The binder in this study covers a largely helical face of the bacterial enamine deaminase RidA, where acidic and basic side chains mingle with nonpolar ones and loops line the edge. The binder is a nanobody, with residues numbered sequentially along its chain rather than by an antibody convention. All structures and outcomes here are computed, and none has been checked by experiment.

Target sequence: MKRSTVNPWPNPIFHDAGILVEDAKRLLFLNGQCAVSPQGESLYPGDMRAQMMGALDNLETVLEHANMSFANVVWMNTYVTDMAIFNEQVAAPMAERLADFDTRPPGVLSCVTVLARPELMIELQMIAAD

Starting nanobody: DVQLVESGGGLVNPGGSLRLSCAASGRTYDAYRMGWFRQAPGKEREFVVAISWYTGTPDAVSLEGRFTISRDNAKNTVYLQINSLRPEDTAVYYCASGIFLLGGKVVIGGKRVYWGQGTLVTVSS

Predicted complex (target, then binder):
């Protein structure tokens, strides 16, 4: 697979404007993940940063079961229940964790009224390729 | 920086049990995947077990069921419970953060990899 970034504008700090994928052998479509334990319990109520980290843990688990890592991620949607909290407490540490894999996936950041459970504050969805 | 300090090593009899601790300090939100490695005399360091810090999800490739990993978020501590100890378990046990699993193998990568200094476990022969 050939993967290249597409950035027509300078300074793509958190997200590449596009990722071009050529000759992919596999595509993995990941379900949206929240900070839910293996036993199905919601984790870290009131703490969007810890919920983001738990959602990334769950996404990483799915990727690893497919023999992939965050390095293979080409798309990520982010859904939050409070944009001010996200911008102040979550955006930078989320980017830092993904930057360990040189990954700045393009996608959508949206604020929503509620996620599937009222205590959940952030949900992440990825697409990966290799 | 995350700093990792192991404790709980010592001399034990075969068939016994031991619990190792790894206390994390510093920027603990950077400690998102933690695990245990060991190095026996004259051997290469080998992976033992890992846990996802925030979900508490243990590694699916844990050894023989004798090794159980857990964590306590309130204490910023990861534990390794070792049961049915054997002389071949004699090693220096290291705690690490920032590990990845790829193809069923552990890959240590990323920009935030941290290691403890190790704790010695000796199983009497």
């Amino acid at each position: 697979m050939k993967r290249s970034t597409v950035n027509p504008w300078p300074n793509p700090i958190f997200h590449d404007a596009g990722i071009l994928v050529e000759d992919a052998k596999r595509l993995l479509f990941l379900n949206g993940q929240c900070a839910v334990s293996p036993q199905g319990e919601s984790l870290y109520p009131g703490d969007m940063r810890a919920q983001m980290m738990g959602a990334l843990d769950n996404l990483e688990t799915v990727l690893e079961h497919a023999n992939m890592s965050f390095a293979n991620v080409v798309w990520m949607n982010t859904y939050v229940t409070d944009m001010a909290i996200f911008n102040e407490q979550v955006a930078a540490p989320m980017a830092e964790r993904l930057a360990d894999f040189d990954t700045r996936p393009p996608g959508v950041l949206s604020c929503v009224t509620v996620l599937a459970r009222p205590e959940l504050m952030i949900e992440l969805q990825m697409i990966a390729a290799d | 920086d995350v700093q990792l300090v192991e404790s709980g090593g010592g001399l034990v009899n075969p068939g016994g049990s031991l619990r190792l601790s790894c206390a994390a300090s510093g920027r603990t939100y950077d400690a998102y995947r933690m695990g245990w490695f060991r190095q026996a005399p004259g051997k290469e360091r080998e992976f033992v077990v890992a846990i996802s810090w925030y979900t508490g999800t243990p590694d699916a490739v844990s050894l023989e069921g004798r090794f159980t990993i857990s964590r306590d978020n309130a204490k910023n501590t990861v534990y390794l419970q070792i049961n049915s100890l054997r002389p071949e378990d004699t090693a220096v046990y290291y705690c690490a953060s920032g590990i990845f699993l790829l193809g069923g193998k552990v890959v240590i990568g990323g920009k935030r990899v941290y290691w403890g200094q190790g704790t010695l476990v000796t199983v009497s022969s």

Each variant is compared with the parent, the best design up to that point.

## Variant 1: position 54

Tyr54Leu is predicted to diminish binding sharply. In the parent, this CDR2 tyrosine lies against the target's Tyr44, Ala50 and Met53 and forms backbone hydrogen bonds with Tyr44 and Asp57. With leucine, no reliable binding pose emerges. Leucine is hydrophobic too, so the site may depend on the breadth and flatness of a ring.

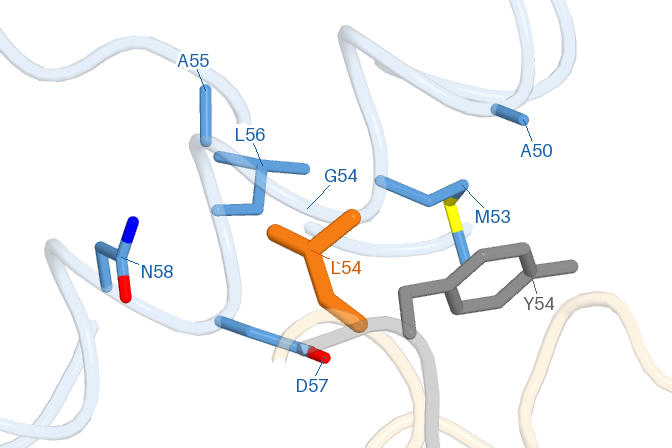
Tyr54Leu is overlaid on the parent's pose near target Ala50, Met53 and Asp57, with the old side chain gray, the new one orange and the target's residues blue. Here and below, any dashes link polar atoms that lie close in one sampled model; the description keeps to bonds found in a majority of the models.

## Variant 2: positions 33, 55 and 57

Arg33Tyr + Thr55Leu + Thr57Ser ranks far lower. In the parent, Arg33 of CDR1 forms salt bridges with the target's Glu60 and Glu64. In CDR2, Thr55 sits against target Gly54 and Asp57, and Thr57 meets target Pro38. The variant cannot be placed with confidence. Removing a positive charge beside the glutamates is a plausible cause, but the three mutations cannot be judged separately.

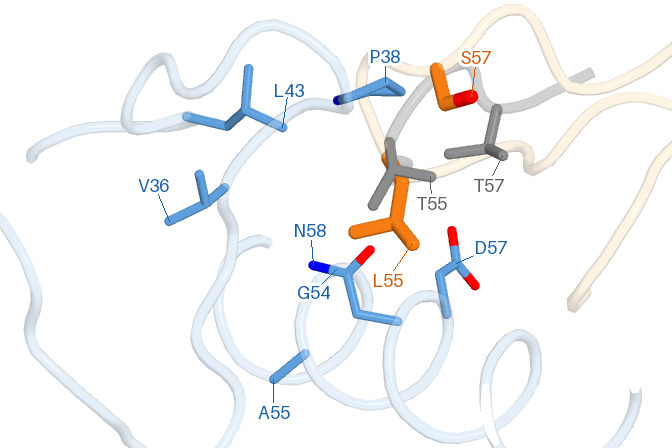
Thr55Leu and Thr57Ser are overlaid on the parent's pose beside target Pro38, Leu43, Gly54 and Asp57.

## Variant 3: position 32

Computed binding goes up with Tyr32Arg, which is carried forward. The CDR1 tyrosine rests on the target's Met53 and Arg97 and hydrogen-bonds to Asp100. Arginine keeps only the contact with Arg97, bringing like charges together. Arginines can stack their flat guanidinium groups, and nearby acidic residues might offset the repulsion, but the contacts alone do not explain the improvement.

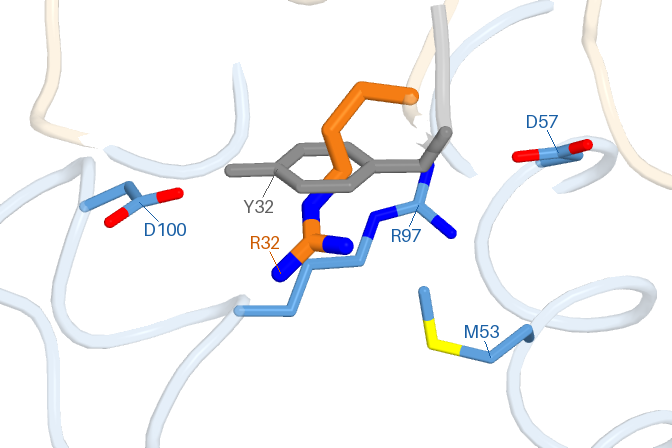
Tyr32Arg is shown with target Met53, Asp57, Arg97 and Asp100.

## Variant 4: position 54

Tyr54Thr brings a large predicted loss. The tyrosine's packing across target Tyr44, Ala50 and Met53 gives way to a complex with no dependable pose. Threonine offers a hydroxyl, but on a short, branched side chain that probably cannot cover the same surface.

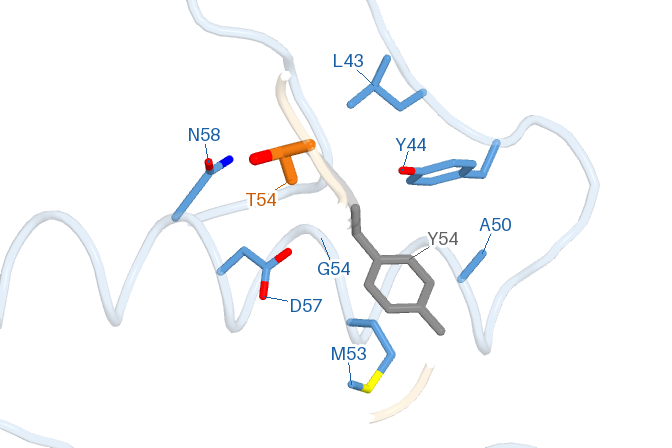
Tyr54Thr is shown among target Tyr44, Ala50, Met53 and Asp57.

## Variant 5: position 30

Asp30Tyr ranks lower. The CDR1 aspartate lies near the target's Glu96, an apparent charge conflict, whereas tyrosine hydrogen-bonds to Glu96 and packs against it and Met53. The neighbors rearrange, however. Binder Arg32 leaves target Arg97 for Glu60 and Thr61, while binder Tyr29 loses target Arg49 and binder Ser52 loses target Asp57. These disturbances may outweigh the local benefit.

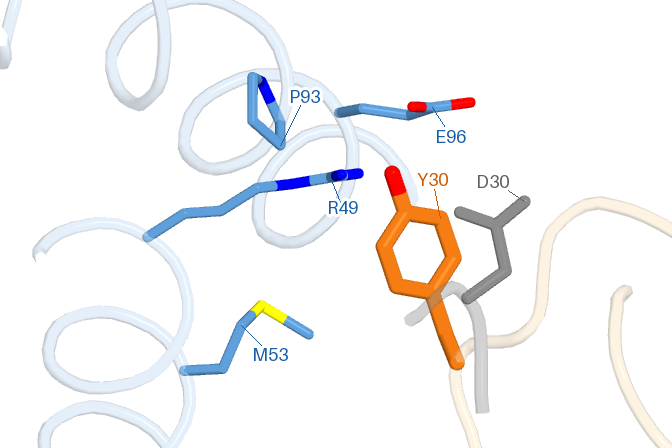
Asp30Tyr is shown with target Arg49, Met53, Pro93 and Glu96.

## Variant 6: position 33

Arg33Lys is predicted to boost binding and becomes the parent. Both side chains form a salt bridge with the target's Glu64, while binder Tyr54 trades packing on target Ala50 for packing on Asp57. The more compact charged group of lysine may fit better, although the contacts change too little to establish why.

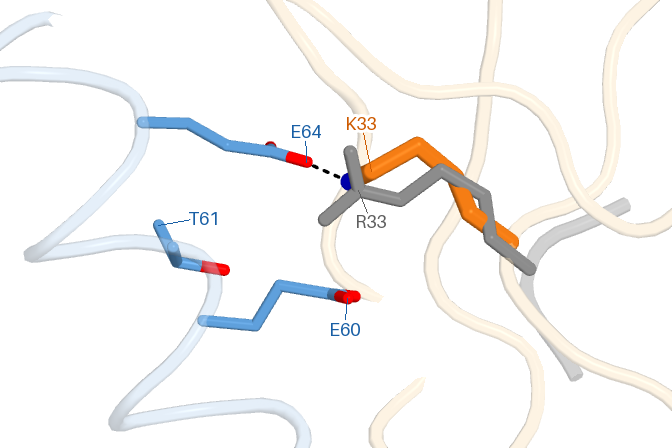
Arg33Lys is shown beside target Glu60, Thr61 and Glu64.

## Variant 7: positions 52, 55 and 100

Ser52Arg + Thr55Ser + Phe100Gly leaves computed binding about level, and the parent stays. In CDR2, Ser52 meets only the target's Asp57, whereas arginine also reaches Glu60 and Glu64 with salt bridges and Thr61 with a hydrogen bond. Ser55 gives up the threonine's packing on target Leu43 and Gly54. In CDR3, Gly100 loses the aromatic contact with target Phe101. The pose shifts as well, rearranging the CDR1 contacts, so benefits and costs may be canceling.

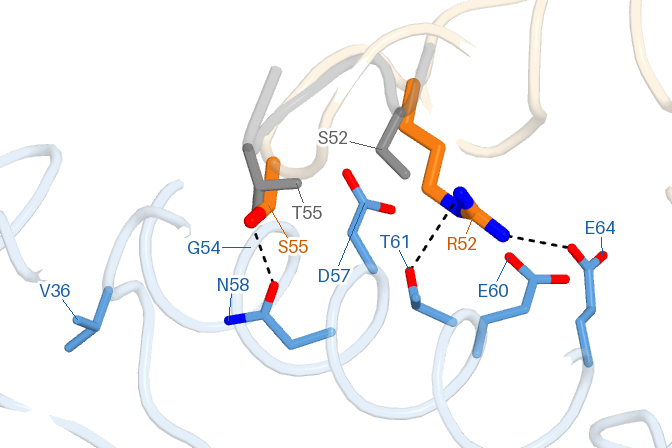
Ser52Arg and Thr55Ser are shown with target Gly54, Asp57, Glu60, Thr61 and Glu64.

## Variant 8: position 32

With Arg32His, computed binding goes down. Histidine still lies against the target's Arg97, without the like-charge pairing, and binder Tyr54 regains target Ala50. Since tyrosine also trails arginine here, length or positive charge seems to suit this position better than a ring.

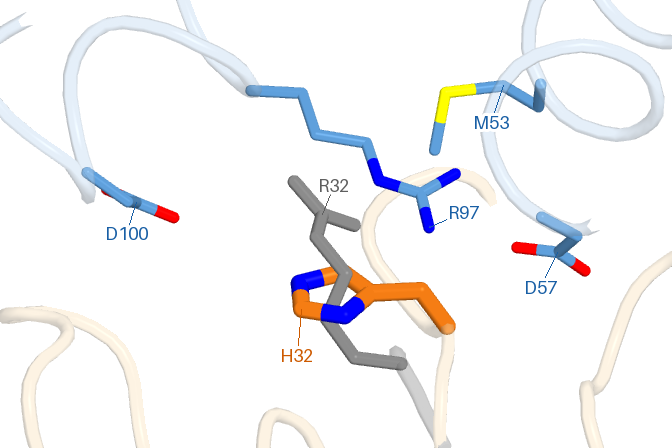
Arg32His is shown with target Met53, Asp57, Arg97 and Asp100.

## Variant 9: position 55

Thr55Ser on its own is a predicted loss. Serine retains the backbone hydrogen bond with the target's Asp57 but loses the packing on Leu43, Gly54 and Asp57. Binder Thr57 also lets go of target Pro38. In this parent, the threonine's methyl group appears to help seat CDR2.

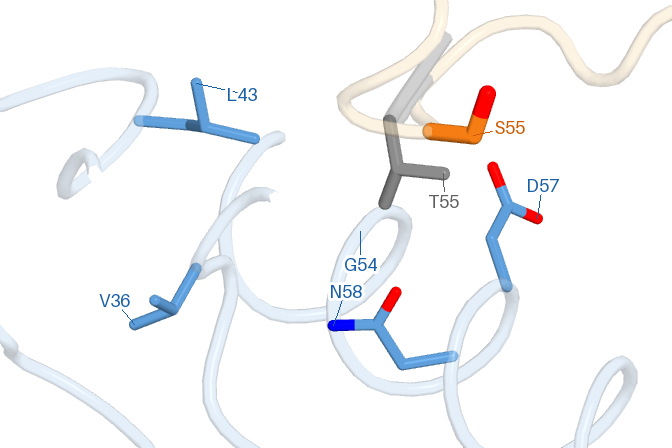
Thr55Ser is shown near target Leu43, Gly54 and Asp57.

## Variant 10: positions 31, 52 and 55

Ala31Leu + Ser52Arg + Thr55Ser ranks higher, and all three mutations are carried forward. In CDR1, Ala31 has no stable contact, and leucine only grazes the target's Met53. Arg52 again extends beyond target Asp57 to form salt bridges with Glu60 and Glu64 and a hydrogen bond with Thr61. Ser55 holds on to Asp57 but not Leu43 or Gly54, and the binder's framework Arg71 gains a hydrogen bond to target Tyr44.

The arginine's polar network is an attractive explanation, but it also appears in variant 7 without a net gain. Adding Leu31, keeping Phe100, or both could account for the difference.

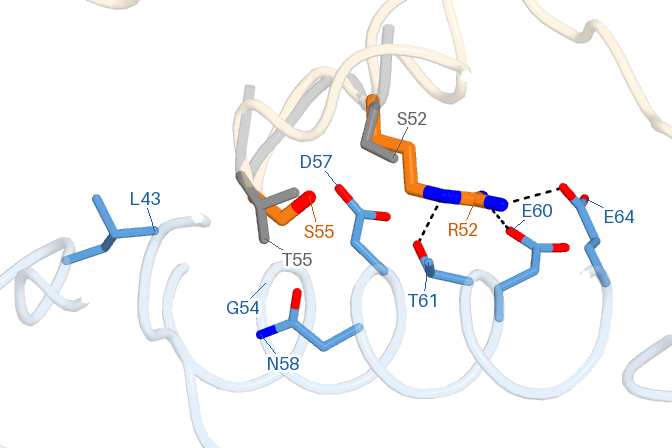
Ser52Arg and Thr55Ser are shown with target Leu43, Asp57, Glu60, Thr61 and Glu64.

## Variant 11: position 57

Thr57Ile is predicted to diminish binding. Isoleucine preserves the threonine's contact with the target's Pro38 and adds one with Thr61, but binder Arg71 loses its hydrogen bond to target Tyr44. The bulkier, nonpolar side chain may nudge the binder out of its best position.

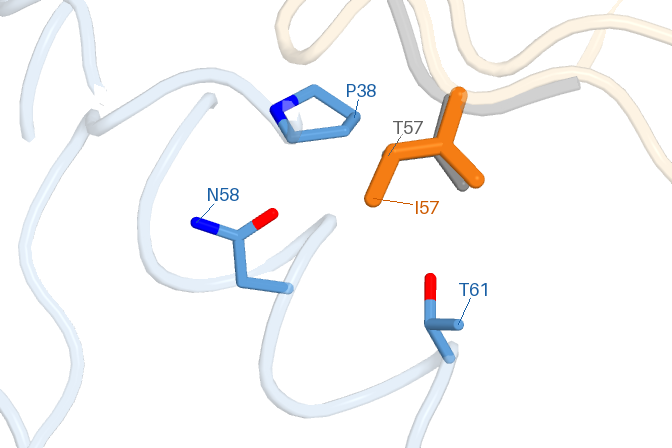
Thr57Ile is shown beside target Pro38, Asn58 and Thr61.

## Variant 12: position 54

Computed binding falls steeply with Tyr54Ser. Serine has little surface to offer target Tyr44, Ala50 and Met53, and no convincing pose is found. Together with the leucine and threonine variants, this suggests that neither hydrophobicity nor a hydroxyl alone can replace the tyrosine.

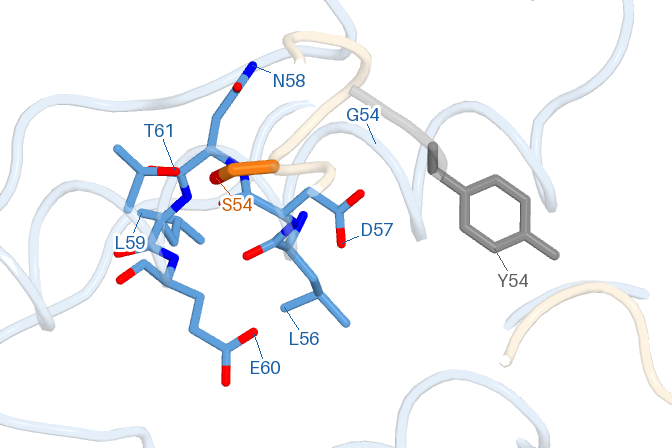
Tyr54Ser is overlaid on the parent's pose near target Gly54, Asp57 and Asn58.

## Variant 13: position 53

Trp53Phe ranks much lower. Either ring only brushes the target's Tyr44 and Asp57, and the visible change is that binder Leu101 loses its packing on target Glu64. That hardly explains so large an effect. Tryptophan may instead support the shape of CDR2, positioning its neighbors Arg52 and Tyr54.

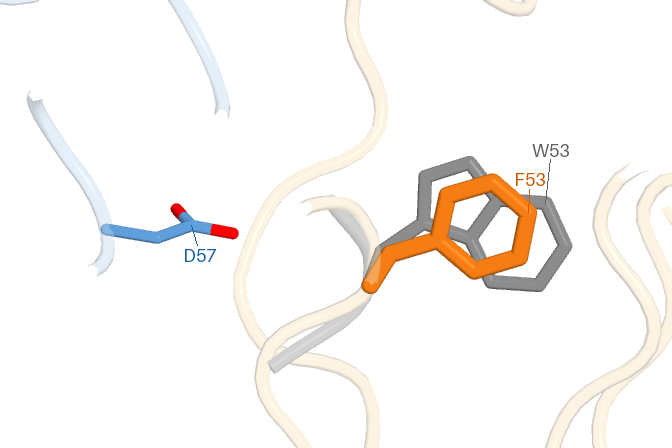
Trp53Phe is shown with target Asp57.

## Variant 14: positions 58, 100 and 102

Pro58Leu + Phe100Gly + Leu102Ile makes little predicted difference and is not kept. In CDR2, Leu58 loses the proline's faint contact with target Pro38. In CDR3, Gly100 gives up target Phe101, while Ile102 reaches target Asn67 where leucine has no lasting contact. Binder Arg71 and Asn73 lose their hydrogen bonds to target Tyr44, and binder Leu101 leaves target Glu64. These contacts may be dispensable, or the mutations may compensate for one another.

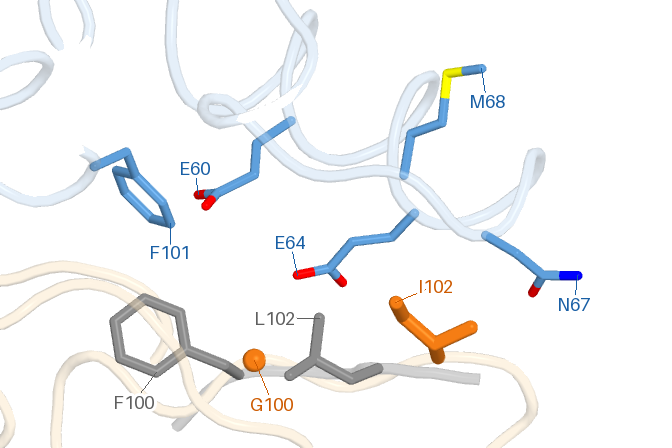
Phe100Gly and Leu102Ile are shown with target Glu64, Asn67, Met68 and Phe101.

## Variant 15: position 55

Ser55Thr, a return to the starting residue, is a predicted loss. Threonine keeps the contacts with the target's Asp57 and recovers Gly54, while binder Ile99 gains target Asp100 and Phe101. However, the framework hydrogen bonds to target Tyr44 disappear, as does the packing of binder Leu101 on target Glu64. The preference seen in variant 9 has reversed, perhaps because the methyl group fits less well once Leu31 and Arg52 are present.

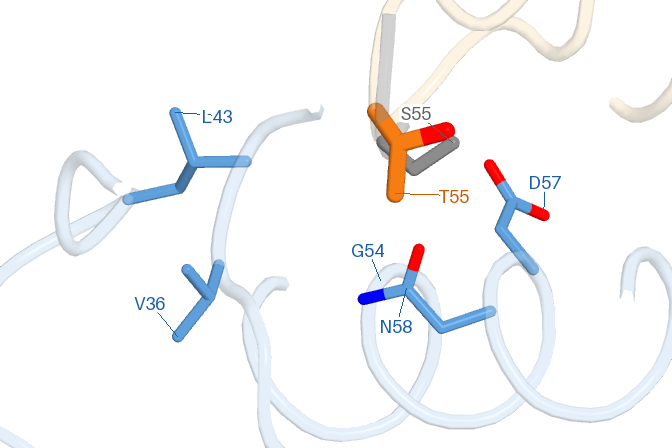
Ser55Thr is shown near target Leu43, Gly54 and Asp57.

## What the target asks of a binder

The best design is variant 10, which carries Ala31Leu + Tyr32Arg + Arg33Lys + Ser52Arg + Thr55Ser. It ranks far higher than the starting nanobody, and its interface is modelled with confidence.

Final nanobody: DVQLVESGGGLVNPGGSLRLSCAASGRTYDLRKMGWFRQAPGKEREFVVAIRWYSGTPDAVSLEGRFTISRDNAKNTVYLQINSLRPEDTAVYYCASGIFLLGGKVVIGGKRVYWGQGTLVTVSS

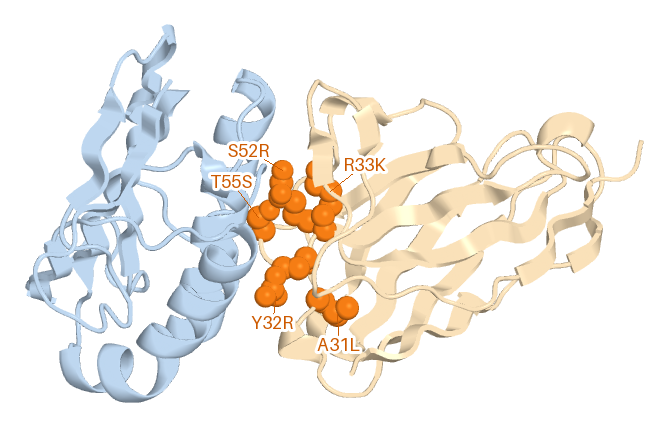
The final complex is shown with the target pale blue, the binder pale orange and the side chains that differ from the start as orange spheres.

The predictions favor an aromatic anchor in CDR2: Tyr54 against the target's Tyr44, Ala50 and Met53, with Trp53 beside it. They also favor positive charge facing the target's acidic helix, with Lys33 at Glu64 and, as part of a combined change, Arg52 at Glu60 and Glu64. At binder position 32, arginine is preferred to tyrosine or histidine despite the neighboring target Arg97.

Small hydroxyl-bearing side chains suit binder positions 55 and 57. Threonine is favored at 57, and serine at 55 when Leu31 and Arg52 are present. Binder Tyr29, Arg71, Asn73, Phe100, Leu101 and Arg112 complete the modelled interface, though none is tested alone.

The predictions argue most strongly against smaller, nonaromatic residues at binder position 54 and phenylalanine at 53. They also disfavor tyrosine at 30 and isoleucine at 57, both of which add local contacts while disturbing others across the interface.